Scientist: The target is a carrier domain-containing protein from Planctomycetota.

Target sequence: MSNQVIDASTILSWLQNRISQELGCTVDEVDFDQPLDLLGLDSVSLLWIAGELAEWLKIEITTSMVFEDTSLPVLSQKTYALYVASNSAT

Starting binder sequence: SPERREILSDLMFRLVPYMRRPPEDSDEELDEIEKAADENPNEDFEGLKEVIRLLKERGRGDPEAYELLKEAIDAFVQ

In silico complex, binder last:
Amino acid sequence: MSNQVIDASTILSWLQNRISQELGCTVDEVDFDQPLDLLGLDSVSLLWIAGELAEWLKIEITTSMVFEDTSLPVLSQKTYALYVASNSAT
Amino acid sequence: SPERREILSDLMFRLVPYMRRPPEDSDEELDEIEKAADENPNEDFEGLKEVIRLLKERGRGDPEAYELLKEAIDAFVQ
């Protein structure tokens, strides 16, 4: 069984699919370059999805990280940075 | 204070699962959250105690508890 490499694009794709599922539409129907608060999810739903992301990657995500003037590409980059830091074993 | 802000953020995050697909555990985690809120007496934490009260009295996924939690998060991010 191969080890899959998780990078920022993998995280972005996961988020795009998960948000589209929550909105009840396909990924092609959403403009993910918008700020997160304009995608049509309320704050509770966004934190719900952030919790799923944190559980998947075994990292801690804060409320501020989710809502601090962030688009999905920016969130995915920040999330990847935390993931890499958590996996830095010597 | 920065420490209280971090505590508030954590408690809000921990309440989110109780709005849609609650844990199957007992009220133990809700009691822990309530205890933490009681140790930080101000209006923000009183709001979370009201969310917990509604969840215990009316059940997980209570729509009034949901709206109160949403209002707390929205106020926090302002």

Colleague: All structures and binding effects here are computed predictions, not measurements.

Scientist: What does Ser9 to Glu do in the binder's first helix?

Colleague: It is predicted to strengthen binding. Serine hydrogen-bonds to target Thr63. Glutamate keeps that bond, reaches the same residue's backbone and packs against target Thr62 and Thr63, so its extra length probably helps. This becomes the working design.

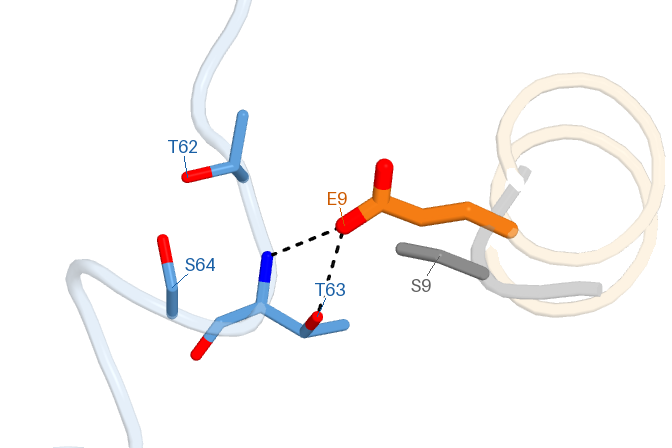
Ser9 to Glu near target Thr62 and Thr63, with the old side chain gray, the new orange and the target blue. Each close-up shows one of several predicted models, with close polar atoms joined by dashes; some don't hold up in repeat predictions, and the text doesn't count them.

Scientist: And Arg20 to Val, further along that helix?

Colleague: Predicted affinity holds steady, so arginine stays. Valine still packs against target Trp48. It gives up a salt bridge to target Glu22 and a hydrogen bond to Ser45, but escapes the like charge of target Arg18, which may compensate.

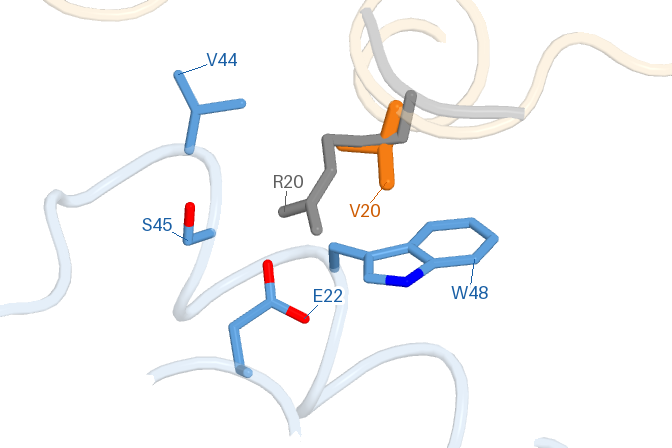
Arg20 to Val near target Glu22, Ser45 and Trp48.

Scientist: What about Phe13 to Trp, Tyr66 to Arg and Ala75 to Asp together?

Colleague: That variant underperforms in silico and is dropped. Trp13 gains a hydrogen bond to target Thr63 but leaves Gly51, Arg66 forms a salt bridge with target Asp42, and position 75 has no steady contact. Binder Glu9, Lys70 and Val77 each lose some packing. No single substitution can be blamed.

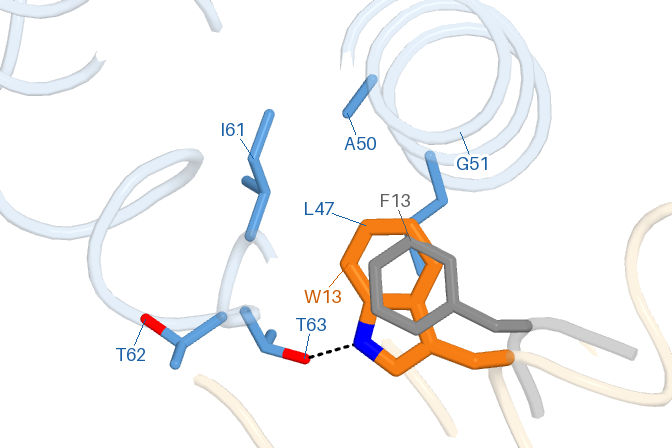
Phe13 to Trp near target Leu47, Ala50, Ile61 and Thr63.

Scientist: And Tyr66 to Arg alone, in the fourth helix?

Colleague: Predicted binding is about the same. Tyrosine packs and hydrogen-bonds against target Asp42. Arginine substitutes a salt bridge, bonds to target Ser45 and stays against Val44, apparently an even exchange. Tyrosine remains.

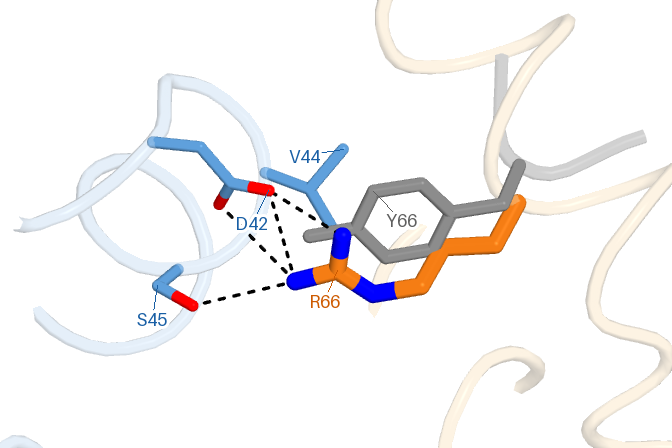
Tyr66 to Arg near target Asp42, Val44 and Ser45.

Scientist: How does Met12 to Thr fare in the first helix?

Colleague: Predicted affinity falls sharply, so methionine stays. It only grazes target Thr63, and threonine has no steady contact. Yet binder Glu9 loses its bond to the target backbone, and both Glu9 and Val77 lose packing. Perhaps methionine supports its neighbours, and a short, branched residue suits the helix less well.

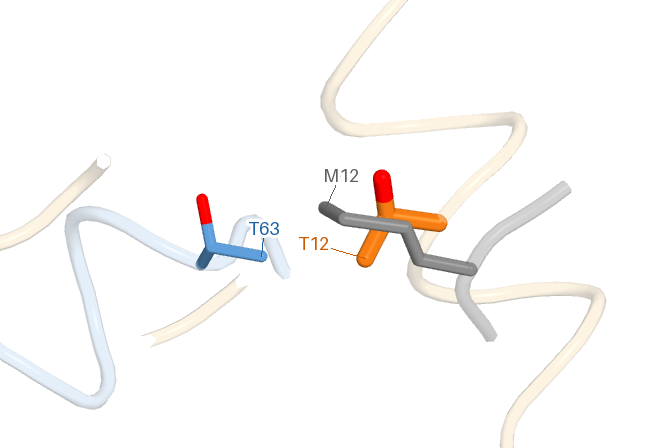
Met12 to Thr near target Thr63.

Scientist: What about Arg20 to Ala, Leu69 to Ile and Phe76 to Thr?

Colleague: They are predicted to destabilize the complex greatly and are discarded. The original residues meet target Trp48, Val44 (faintly) and Thr63, respectively. Shrinking Arg20 and Phe76 could remove packing, but the variant cannot be placed reliably, so its contacts are unknown.

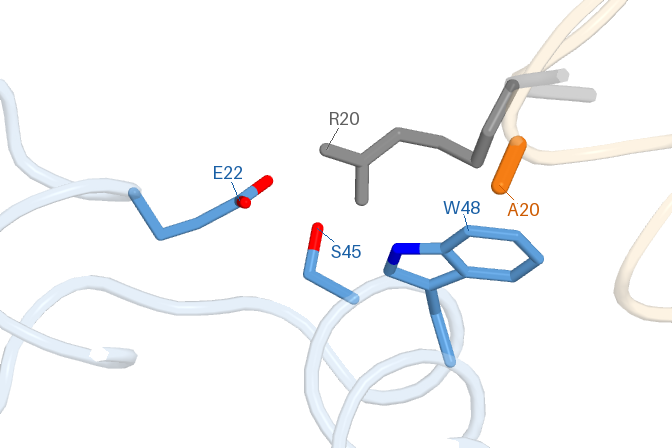
Arg20 to Ala near target Glu22, Ser45 and Trp48, with the variant overlaid on the earlier design's pose.

Scientist: And Glu9 to His, Pro17 to Lys and Val77 to Arg?

Colleague: This variant underperforms badly in silico and is set aside. His9 still bonds to target Thr63 but misses its backbone, and Lys17 loses proline's packing on target Trp48. Arg77 finds a salt bridge with target Asp37, while binder Met19, Tyr66 and Phe76 lose packing. The new charge pair seems unable to offset those losses.

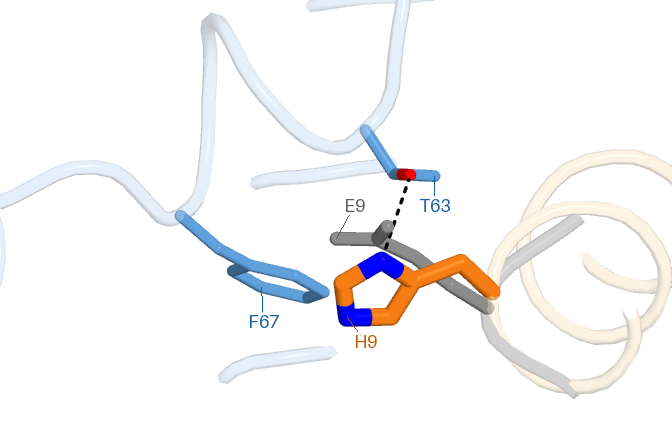
Glu9 to His near target Thr63 and Phe67, with the old binder overlaid on the new pose.

Scientist: What does Asp74 to Glu do in the fourth helix?

Colleague: It makes little difference to predicted affinity. Aspartate hydrogen-bonds to target Ser43, which the longer glutamate only brushes, suggesting that bond is dispensable. Aspartate stays.

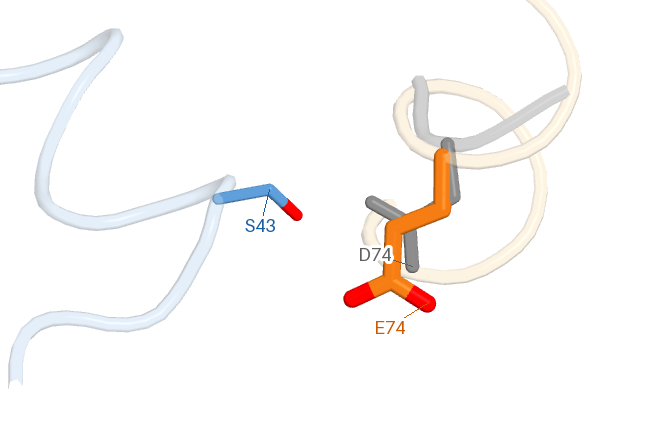
Asp74 to Glu near target Ser43.

Scientist: What about Phe13 to Trp, Asp25 to Asn and Lys70 to Ala?

Colleague: The combination outperforms in silico and becomes the working design. Trp13 keeps most of phenylalanine's packing, adds target Thr62 and hydrogen-bonds to Thr63, which phenylalanine's ring cannot do. Position 70 trades packing on target Asp42 and Val44 for a backbone hydrogen bond to Ser43. Nearby, binder Tyr66 reaches target Ser45 and binder Leu69 settles against Val44, perhaps because alanine leaves room. Loop position 25 has no steady contact. The credit cannot be divided.

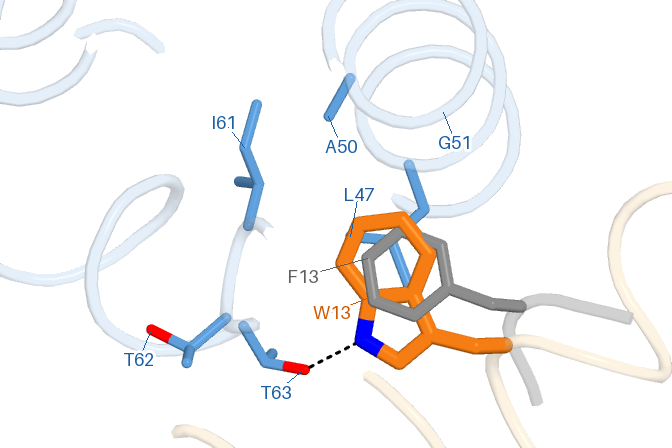
Phe13 to Trp near target Leu47, Ala50, Ile61, Thr62 and Thr63.

Scientist: And Tyr66 to Arg on this background?

Colleague: Now it is predicted to weaken binding greatly, so tyrosine stays. Arginine makes the same contacts as before, but tyrosine already reaches target Ser45. Binder Trp13 also loses target Ile61 and Thr62, and binder Arg21 loses Trp48. This arrangement may depend on the tyrosine ring in a way the earlier one did not.

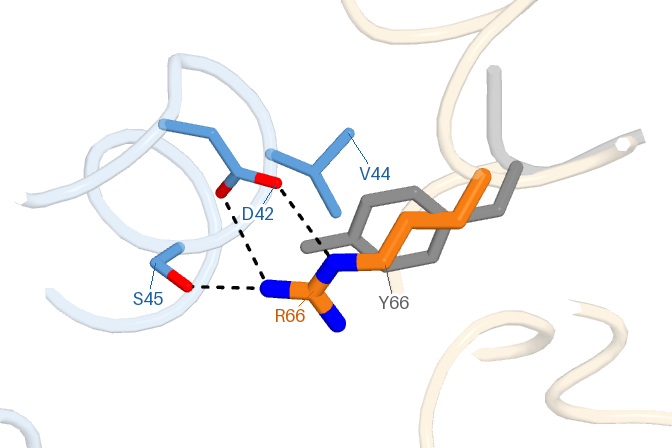
Tyr66 to Arg near target Asp42, Val44 and Ser45.

Scientist: What does Arg58 to Asn do in the third helix?

Colleague: Predicted affinity falls, and arginine is retained. Neither residue touches the target steadily, so the contacts offer no explanation.

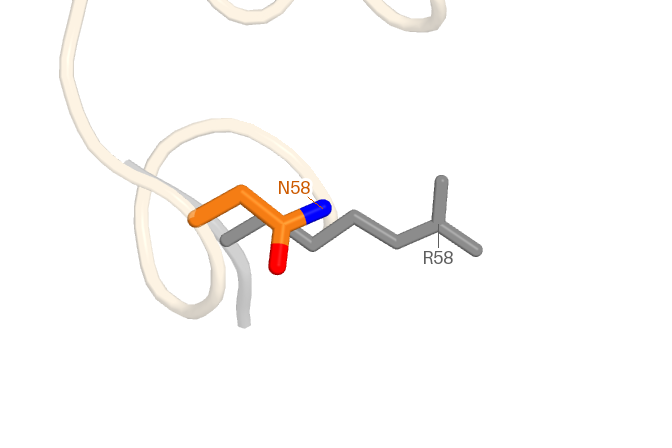
Arg58 to Asn, with no target residue close enough to draw.

Scientist: How about Arg4 to Glu, Ser26 to Leu and Tyr66 to Arg?

Colleague: They are predicted to destabilize the complex severely and are not kept. Positions 4 and 26 make no steady target contact. Arg66 again pairs with target Asp42, while binder Trp13 loses Thr62 and binder Ala70 loses Ser43. Arg66 alone does similar harm on this background, so it could account for the result.

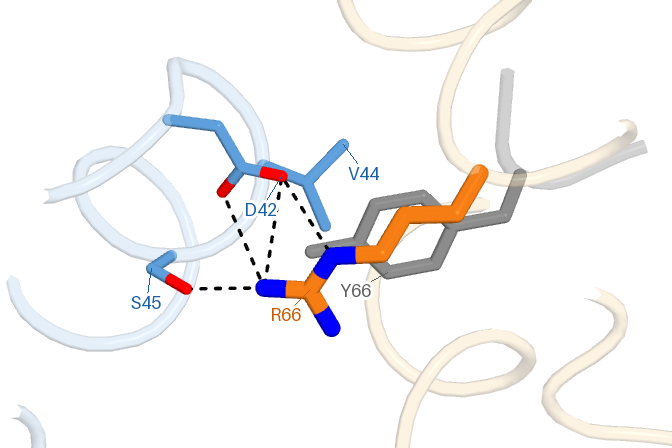
Tyr66 to Arg near target Asp42, Val44 and Ser45.

Scientist: And Phe76 to Tyr, near the binder's end?

Colleague: Predicted binding is essentially unchanged, so phenylalanine stays. Either ring rests against target Thr63, and the added hydroxyl finds no target partner. Binder Trp13 switches from hydrogen-bonding to packing against Thr63.

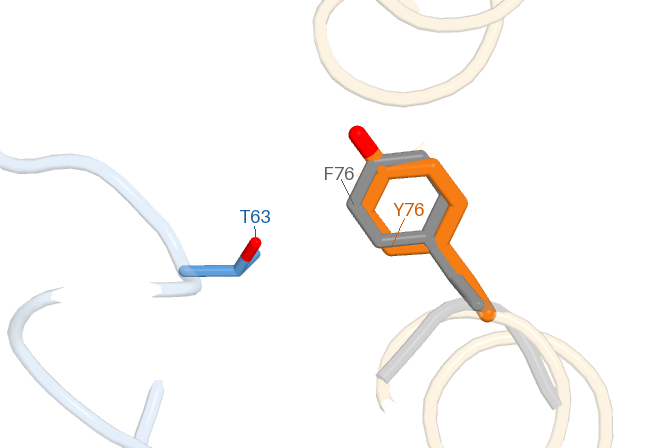
Phe76 to Tyr near target Thr63.

Scientist: What about Glu9 to Lys, Arg20 to Met and Val77 to Phe?

Colleague: Predicted affinity falls steeply, and the variant is dropped. No dependable binding geometry emerges. Lysine cannot accept hydrogen bonds from target Thr63 as glutamate can, and phenylalanine might crowd target Phe67, but both explanations are guesses.

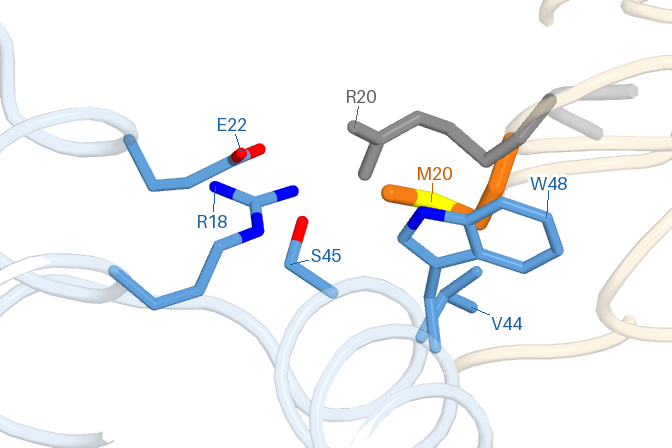
Arg20 to Met near target Arg18, Glu22 and Trp48, with the variant overlaid on the earlier design's pose.

Scientist: And Glu24 to Val, in the loop after the first helix?

Colleague: It underperforms in silico, so glutamate stays. Neither side chain has a steady target contact, leaving the cause unclear.

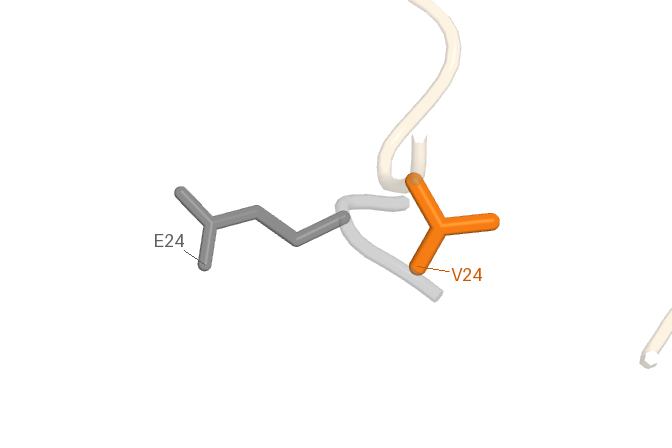
Glu24 to Val, with no target residue close enough to draw.

Scientist: What happens with Glu9 to Thr, Arg20 to Trp and Val77 to Ile?

Colleague: They are predicted to weaken binding drastically and are left behind. The binder's placement is too uncertain to read contacts. Threonine may fall short of target Thr63's backbone, or the bulkier residues may fit poorly beside target Trp48 and Phe67.

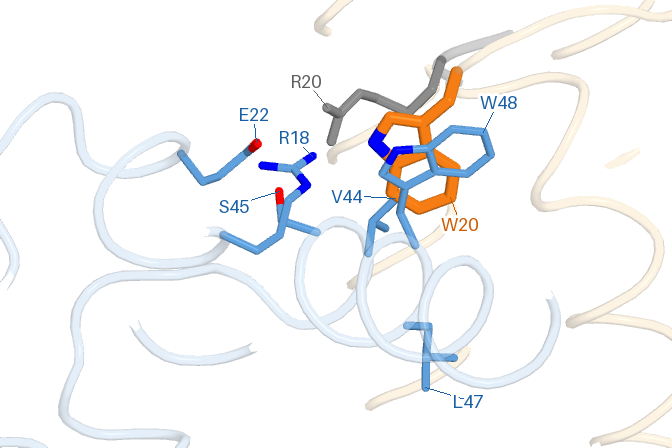
Arg20 to Trp near target Arg18, Glu22 and Trp48, with the variant overlaid on the earlier design's pose.

Scientist: And Met19 to Gln, Arg20 to Tyr and Tyr66 to Leu?

Colleague: This variant underperforms heavily in silico and is not adopted. Gln19 still meets target Val44, though with a more polar side chain. Tyr20 hydrogen-bonds to target Glu22 and Ser45 but has no salt bridge. Leu66 keeps only Val44, and binder Trp13 loses target Ala50, Ile61 and Thr62. Local gains may come at the expense of the wider fit.

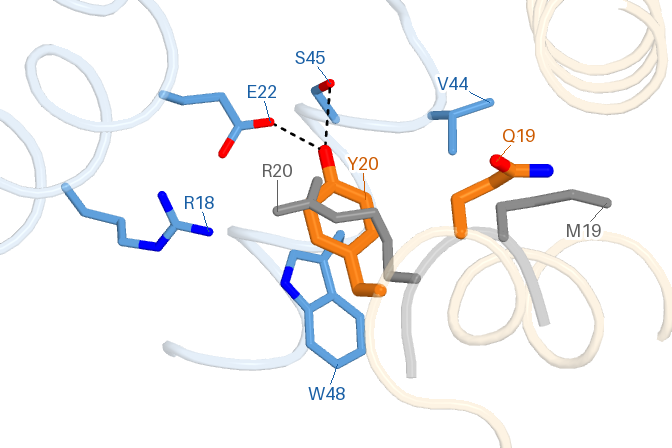
Arg20 to Tyr and Met19 to Gln near target Glu22, Val44, Ser45 and Trp48.

Scientist: Which design comes out best?

Colleague: The one carrying Ser9 to Glu, Phe13 to Trp, Asp25 to Asn and Lys70 to Ala. It outperforms the start in silico, with a confidently modelled interface.

Final sequence: SPERREILEDLMWRLVPYMRRPPENSDEELDEIEKAADENPNEDFEGLKEVIRLLKERGRGDPEAYELLAEAIDAFVQ

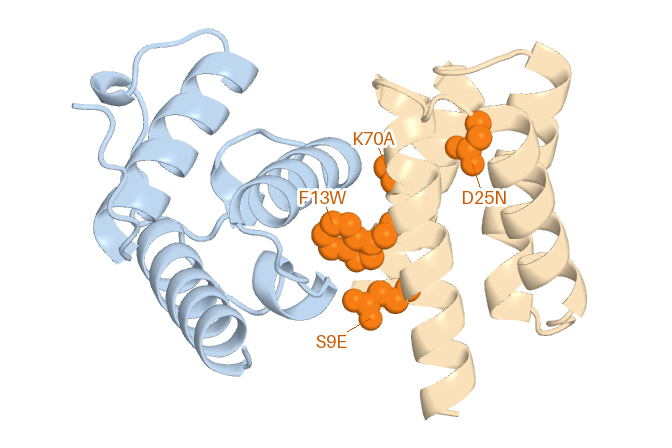
The final complex, with the target pale blue, the binder pale orange and the changed side chains as orange spheres.

Scientist: So what does this target want from a binder?

Colleague: The predictions favor nonpolar packing edged with hydrogen bonds. Binder Trp13, Val16, Pro17, Met19, Leu69, Ile73 and Val77 cover the patch around target Val44, Leu47, Trp48 and Phe67. Target Thr63 suits a long hydrogen-bond acceptor at binder position 9 and an aromatic ring at 76. Tyrosine at 66 serves target Asp42 and Ser45, and a small residue at 70 is favored as part of the set with Trp13 and Asn25. Position 20 tolerates valine, and 74 tolerates glutamate.

The predictions argue against threonine at 12, arginine at 66 in the final background, and changing 9 and 77 together. A new salt bridge does not guarantee higher predicted affinity, and residues away from the interface, such as binder Glu24 and Arg58, are not automatically safe to replace.